Designing a nanobody against the Pseudomonas leucine-responsive regulatory protein

Target sequence (possibly one domain of the protein): MSETPCWRRLKRLEENGFISRYEAVLNKEALGYGIKAFVQLSVDAHTVEATRELEEKIKSHSGVFSFHNVTGDCDFIIQLICKNIDDYSFFIDKTLRDIPSIRKIKTFISLREITQNNHLNI

Starting nanobody sequence: QVQLVESGGGLVQPGGSLRLSCAASGFTLSYYSINWYRQVPGQGLEWVTSIYTDGSTEYADSVKGRFTVSRDNPKSTVSLQMNSLKPEDTGVYYCMALLIGLVVELHWGQGTQVTVSS

Backbone model:
């Protein structure tokens, strides 16, 4: 996946009428946030109380856009919005301090958001 | 094999001192932050202190001014000097090596017992 912003090239093609749909690479200066990440957590928390405490602590972080308990190879997925890599690293470091039961973290950085639908088109 | 081994725990009177050591093998310690946690009886694990790759440190409020963490990357060790120990410092002390990337590497030691009692 290209790390280079494509929106300037796409804008030129849009102005010429060759593109009916385009994909943008986000300009971090325009949005104030440079990174969207999907953070997978695996935890060793075995009680309802321990799970509730973990959930409250993660919910309180300002960069958490969504937070789900999931099936599969991890226990939770966080959609995290950060300004930069230092902000991401701070989130991870603080989360591990607050929740020592976390055993594994795996992160996928969103390079390009292809579609986002917030409602049903019926 | 990746290993972290804590040592230096023991029984000490209130006001005493201990020096814990965390020895790493099977990986290059200089790329990792080292974090000390303790499991206090009747409570879960709590964070105690961290030392980062640039040598900077942070301490929990409960230990600030009493504990000092240091690293010796050539010897692949981290030390935790614990002074003015209190009964509430009693617990099992673990070191954890942390590398933050897209995949976070966590390596836990097996722990060393610290007991502070009069």
């Amino acid at each position: 996946m290209s790390e280079t912003p494509c929106w300037r090239r796409l804008k030129r093609l849009e102005e010429n009428g060759f593109i009916s749909r385009y994909e943008a690479v986000l300009n971090k200066e325009a949005l104030g946030y440079g990174i969207k990440a999907f953070v997978q957590l695996s935890v060793d928390a075995h009680t309802v109380e321990a799970t509730r405490e973990l959930e409250e602590k993660i919910k309180s972080h300002s960069g958490v856009f969504s937070f789900h308990n999931v099936t599969g190879d991890c226990d939770f997925i966080i959609q995290l919005i950060c300004k930069n890599i230092d902000d991401y690293s701070f989130f991870i470091d603080k989360t591990l301090r607050d929740i020592p039961s976390i055993r594994k973290i795996k992160t996928f950085i969103s390079l390009r958001e292809i579609t986002q639908n917030n409602h049903l088109n019926i | 094999q990746v290993q972290l081994v804590e040592s230096g725990g023991g029984l000490v009177q209130p006001g005493g001192s201990l020096r814990l050591s965390c020895a790493a093998s099977g990986f290059t310690l200089s790329y990792y932050s080292i974090n000390w946690y303790r499991q206090v009886p009747g409570q879960g694990l709590e964070w105690v202190t961290s030392i980062y790759t640039d040598g900077s440190t942070e301490y929990a409020d409960s230990v600030k001014g009493r504990f000092t963490v240091s690293r010796d990357n050539p010897k692949s060790t981290v030390s935790l000097q614990m002074n003015s120990l209190k009964p509430e410092d009693t617990g099992v002390y673990y070191c954890m090596a942390l590398l933050i990337g897209l995949v976070v590497e966590l390596h836990w030691g097996q722990g060393t017992q610290v007991t502070v009692s009069s």

The site spans a target helix (Y88, S89, I92, D93, L96, R97), loop residues P100 and I102, and a strand running from R103 to I109. In the starting design, CDR3 meets the helix and pairs with the strand, backbone to backbone. CDR2 faces the target's D93 and R97, while framework residues Y37, L45 and W47 cover its L96, R97 and P100. Both chains are numbered sequentially, not by an antibody scheme.

All structures and outcomes here are computed predictions, and none has been checked by experiment. Each step changes the working design, the best so far, and is compared with it.

Step 1. The G101->L/L106->A variant is predicted to bind much less tightly than the working design, and both changes are dropped. In the working design, the backbone of G101 hydrogen-bonds to target Y88, and L106 rests against target L96 and R103. The variant has no reliable pose. Leucine may crowd a turn that suits glycine, or alanine may leave a gap, but the two effects cannot be separated.

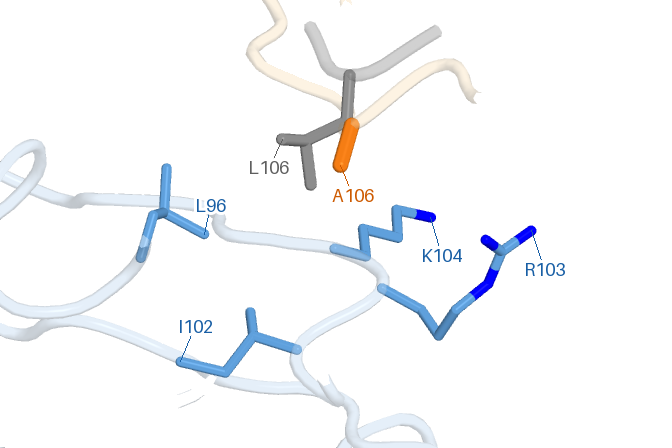
L106->A overlaid on the earlier pose near target L96, I102, R103 and K104, with the old side chain gray, the new one orange and target residues blue. Here and below, any dashes link polar atoms that lie close in one sampled model; some don't hold up in repeat predictions, and the text doesn't count them.

Step 2. For V104->I, the predicted strength of binding shrinks sharply, so valine stays. The binder's V104 nestles against target I92 and I105 and forms a backbone hydrogen bond with I105. With isoleucine, the model cannot place the nanobody with confidence. The change adds just one carbon, which suggests there is little spare room here.

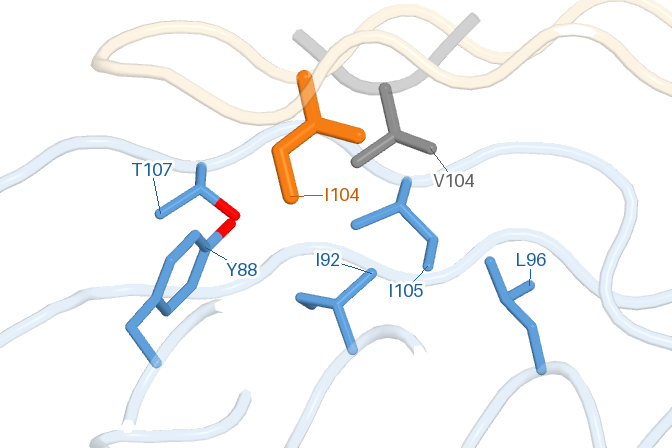
V104->I beside target Y88, I92, L96, I105 and T107.

Step 3. Computed for E58->M/V103->P: far weaker binding, and neither change is kept. The binder's E58 forms a salt bridge with target R97, and its V103 only grazes target I105 and K106. No dependable pose emerges for the variant. Methionine removes the charge and proline may distort the paired stretch of CDR3, so either could be responsible.

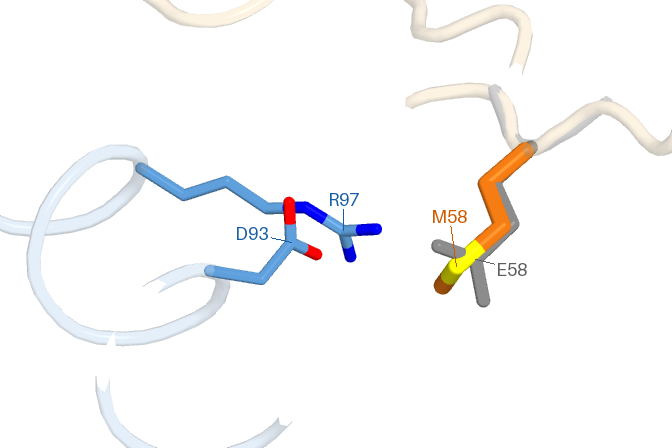
E58->M overlaid on the earlier pose, with target D93 and R97.

Step 4. The E58->D/V103->E variant should, by prediction, bind more tightly, and it becomes the working design. The binder's E58 bridges to target R97 but also lies near the like charge of target D93. The shorter D58 keeps the bridge, packs against R97 and no longer has that unfavorable neighbor. On CDR3, E103 turns a glancing contact into packing and a salt bridge with target K106. Both changes improve the charge match, though their shares of the gain are unknown.

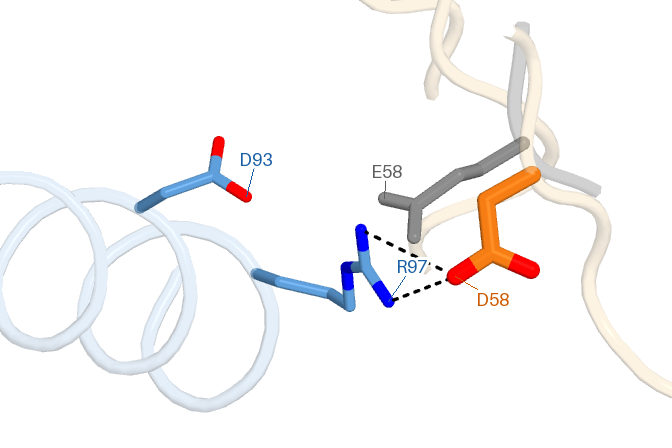
E58->D with target D93 and R97.

Step 5. For E103->Y, modelled binding strength falls, and glutamate is retained. Tyrosine still lies against target K106 but cannot form the salt bridge. The negative charge therefore seems to contribute something that packing alone does not.

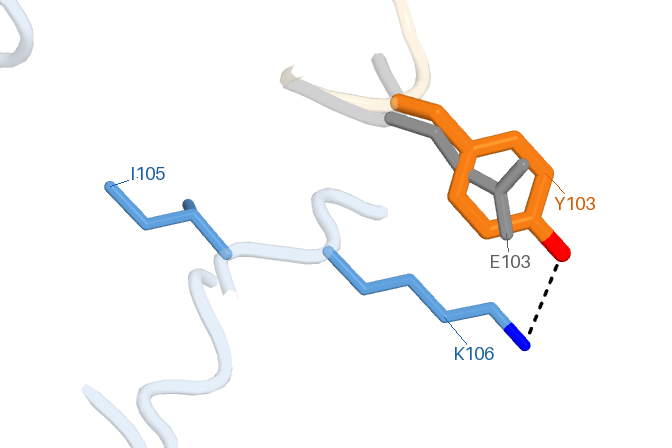
E103->Y next to target I105 and K106.

Step 6. Computed for N35->R/L102->Y: weaker binding, so the pair is set aside. Where N35 only brushes target D93, R35 hydrogen-bonds to the backbone of target I92 and D93 and leans on R97. The binder's Y102, however, loses leucine's backbone bond to target T107 and its packing on T107 and I109.

The whole pose shifts. The binder's Y37 moves its hydrogen bond from target L96 to R97, its Y52 loses the bond to D93 and meets target K94, and its L98 leaves L96. The new contacts apparently do not repay those lost.

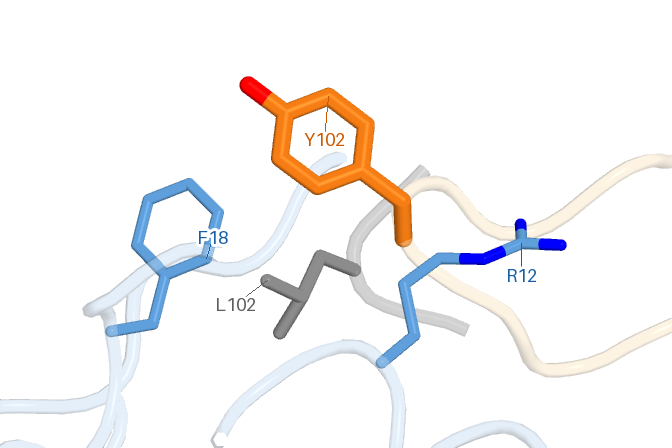
L102->Y with target R12 and F18, the old binder overlaid on the new pose.

Step 7. The Y52->N/L106->V variant is expected to bind far less tightly and is not carried forward. The binder's Y52 hydrogen-bonds to target D93 and R97, whereas N52 makes no lasting contact. Its V106 still touches target L96 but no longer R103, and its Y37 gains packing on R97. Both new side chains are shorter, and lost reach at either position could explain the result.

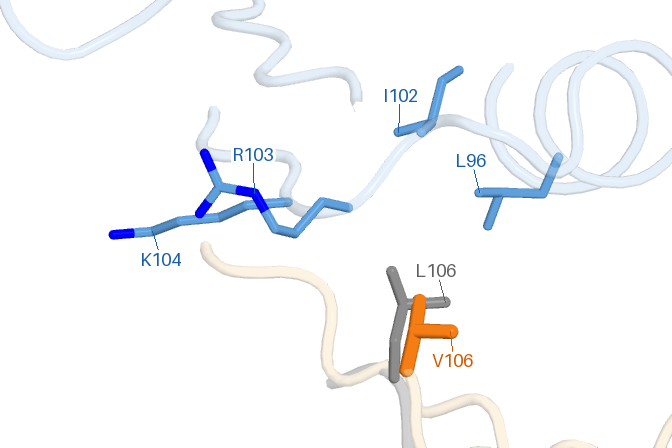
L106->V near target L96, I102, R103 and K104.

Step 8. For Y52->H, the predicted strength of binding drops, and tyrosine stays. Histidine only skims target D93 and R97, giving up both hydrogen bonds and the packing on D93. Although it is a polar ring, it probably cannot reach as far as tyrosine's hydroxyl.

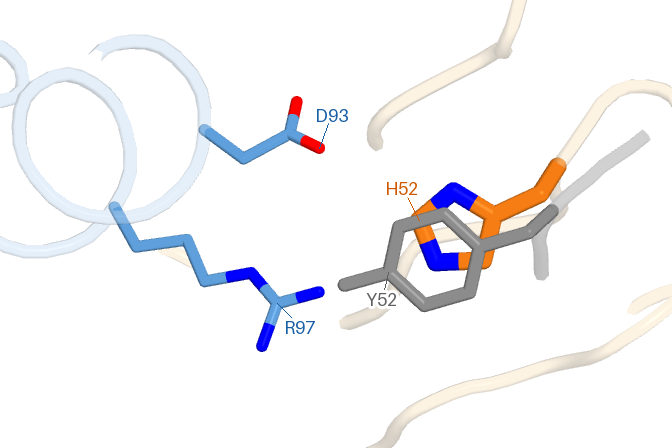
Y52->H with target D93 and R97.

Step 9. Computed for D58->E/V104->I: much weaker binding, and the working design stands. With no trustworthy pose, neither the salt bridge from binder position 58 to target R97 nor the backbone bond from position 104 to target I105 can be traced. V104->I alone behaves this way in step 2, so this says little about glutamate versus aspartate.

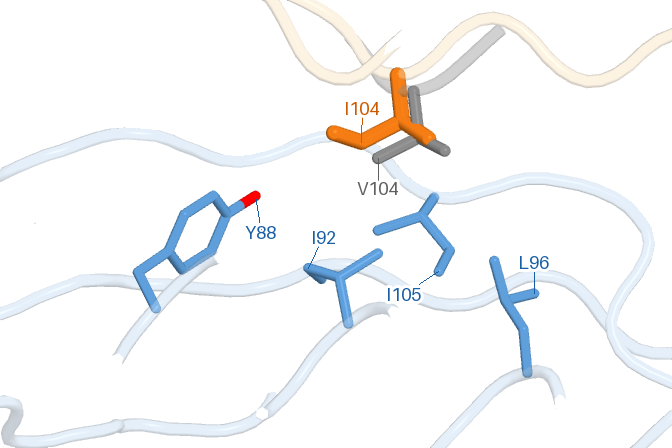
V104->I among target Y88, I92, L96 and I105.

Step 10. The L102->R variant should bind less tightly in the model, so leucine is kept. Leucine bonds to the backbone of target T107 and packs on T107 and I109, while arginine hardly meets T107. Its neighbors loosen too: the binder's G101 loses its bond to target Y88, I100 its packing on target D93, and E103 its packing on target K106. A compact nonpolar side chain here seems to help seat this part of CDR3.

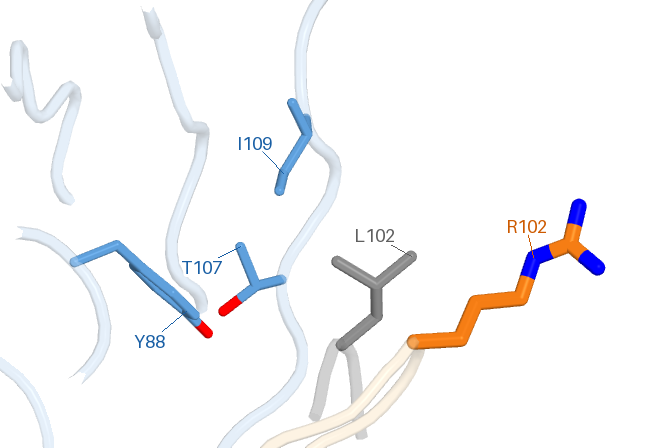
L102->R near target Y88, T107 and I109.

Step 11. For V104->T, computed binding strength grows, and the change joins the working design. Threonine keeps the backbone bond to target I105, although valine's packing on target I92 and I105 is gone. The contacts do not explain the gain. Threonine is close to valine in size and likewise suits a strand, which fits the idea of a tight space.

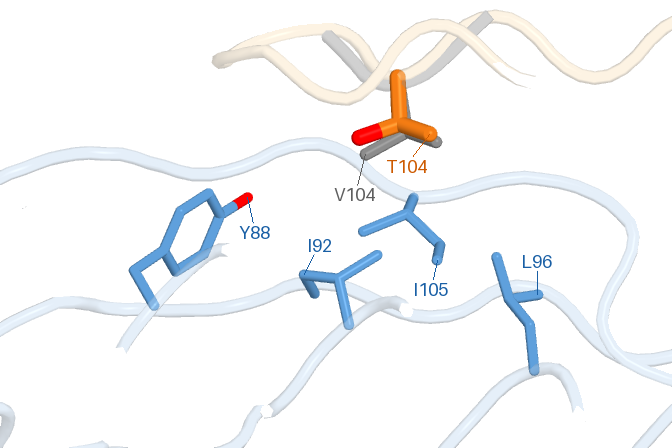
V104->T beside target Y88, I92, L96 and I105.

Step 12. Computed for Y52->W: weaker binding, and the change is discarded. Tryptophan makes only glancing contact with target D93 and R97, and the binder's D58 stops packing on R97. Since a larger and a smaller ring both lose the hydrogen bonds, the placement of tyrosine's hydroxyl probably matters more than bulk.

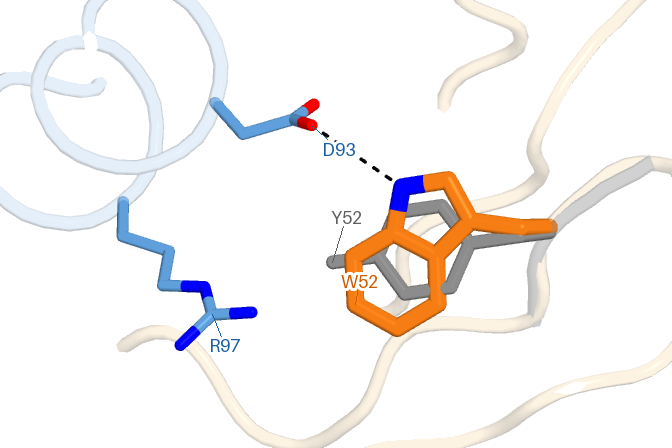
Y52->W with target D93 and R97, the old binder overlaid on the new pose.

Step 13. The N35->F/L106->I variant is predicted to bind more tightly and becomes the working design. In place of asparagine's faint contact, F35 lies against target D93 and R97. The binder's I106 keeps target L96 and trades R103 for I105. Its W108 also gains packing on target P100, while its I100 loses D93. Fuller packing along the site is a plausible reason, but neither change can be credited alone.

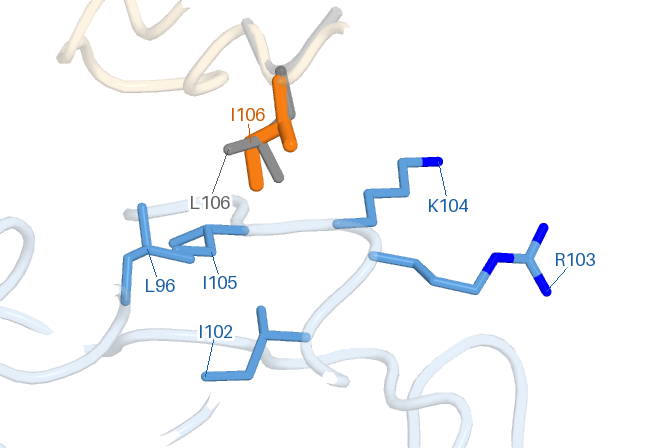
L106->I with target L96, I102, R103, K104 and I105.

Step 14. For I106->W, the expected strength of binding falls steeply, so isoleucine remains. The binder's I106 fits against target L96 and I105, and with tryptophan no convincing pose is found. The double ring is probably too large for this spot between helix and strand.

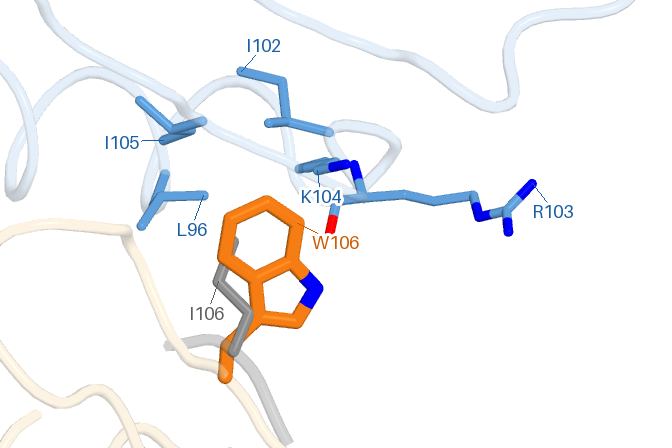
I106->W overlaid on the earlier pose, with target L96, I102, R103, K104 and I105.

Step 15. Computed for G101->D/I106->L: far weaker binding, and both changes are left out. The binder's D101 loses glycine's backbone bond to target Y88 and finds no stable partner, while its L106 still packs on target L96 and I105. Packing also disappears between the binder's F35 and target R97, its L102 and target T107, and its W108 and target P100. Leucine is accommodated in earlier working designs, so aspartate is the likelier cause, though it is not tested alone.

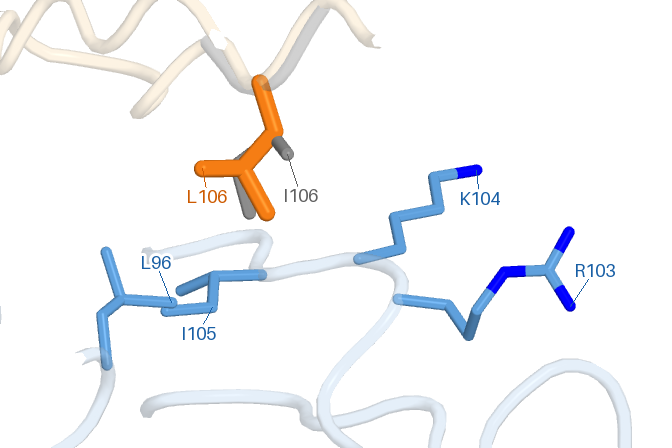
I106->L with target L96, R103, K104 and I105, the old binder overlaid on the new pose.

Step 16. The D58->W/T104->Q variant is expected to bind much less tightly and is dropped. Its pose is too uncertain to read contacts from. Tryptophan removes the charge that pairs with target R97, and glutamine puts a longer side chain where T104 bonds to target I105. Either might be enough.

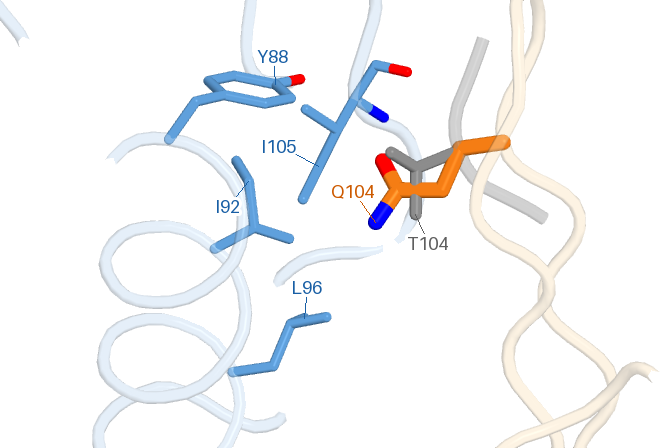
T104->Q overlaid on the earlier pose, with target Y88, I92, L96 and I105.

Step 17. For Y52->L/I106->R, predicted binding strength shrinks greatly, and neither change is adopted. The model settles on no clear pose. Leucine cannot supply tyrosine's hydrogen bonds to target D93 and R97, and arginine brings a long, charged side chain to the nonpolar surface of target L96 and I105. Both are plausible causes.

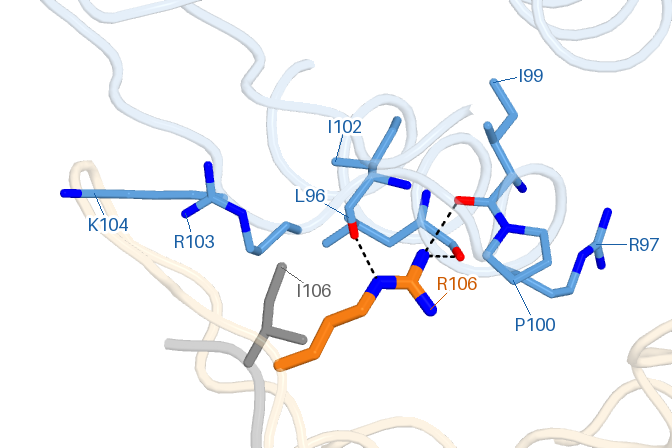
I106->R amid target L96, R97, I99, P100, I102, R103 and K104.

Step 18. Computed for I100->Y: much weaker binding, so isoleucine is kept. The binder's I100 sits on target Y88, S89 and I92. Tyrosine leaves Y88, keeps the other two, and adds packing and a hydrogen bond to target D93. Meanwhile the binder's Y52 loses its bonds to both D93 and R97, and its D58 stops packing on R97. The new tyrosine appears to compete with Y52 for D93, disrupting more than it adds.

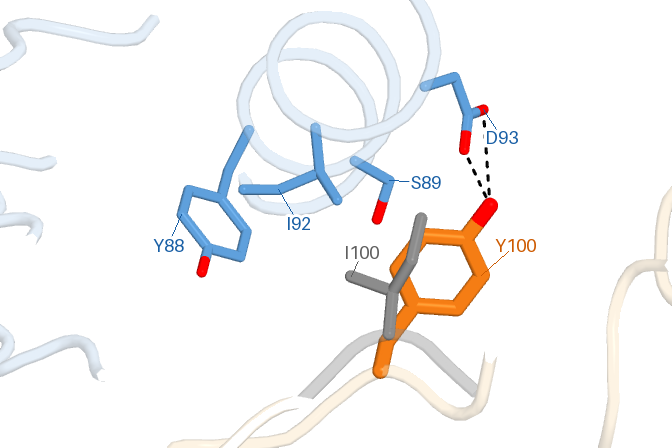
I100->Y with target Y88, S89, I92 and D93.

Step 19. The D58->Y variant should, by prediction, bind far less tightly, and aspartate stays. D58 packs and forms a salt bridge with target R97, whereas the tyrosine variant has no dependable pose. Lost charge, added bulk or both may be the reason, consistent with the methionine and tryptophan variants.

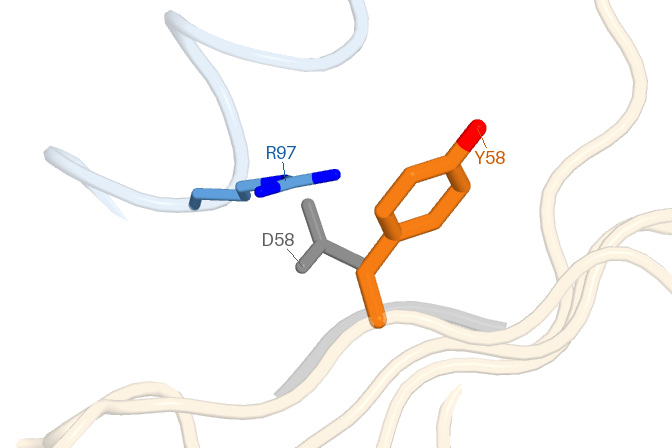
D58->Y overlaid on the earlier pose, with target R97.

The best design overall comes from step 13 and carries N35->F/E58->D/V103->E/V104->T/L106->I. It is predicted to bind far more tightly than the starting nanobody, and its interface is modelled with confidence.

Final nanobody sequence: QVQLVESGGGLVQPGGSLRLSCAASGFTLSYYSIFWYRQVPGQGLEWVTSIYTDGSTDYADSVKGRFTVSRDNPKSTVSLQMNSLKPEDTGVYYCMALLIGLETEIHWGQGTQVTVSS

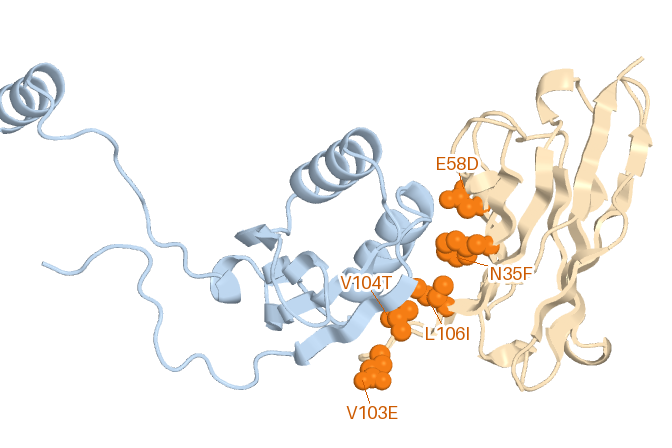
The final complex, with the target pale blue, the binder pale orange and the side chains that differ from the start as orange spheres.

Against the target's helix, the predictions favor a binder that satisfies D93 and R97 together. That means tyrosine at 52 to hydrogen-bond with both and an acidic residue at 58 to pair with R97. The best design has aspartate there and phenylalanine packed alongside at 35, though each arrives with a second change. Isoleucine at 100 covers target Y88, S89 and I92, while the binder's Y37, L45, W47, L98 and W108, never varied, cover target L96, R97 and P100.

Along the target's strand, the predictions favor a CDR3 that keeps its backbone bonds to I105 and T107. It uses leucine at 102 against target T107 and I109, glutamate at 103 for target K106, a small threonine at 104, and a medium aliphatic side chain at 106 against target L96. Glycine at 101 looks worth keeping, although its replacements are tried only in pairs.

The predictions disfavor other rings at binder position 52, bulky uncharged residues at 58, tyrosine at 100 or 103, arginine at 102, side chains larger than valine at 104, and tryptophan at 106. They also count against new contacts that displace the existing hydrogen bonds to target D93 and R97.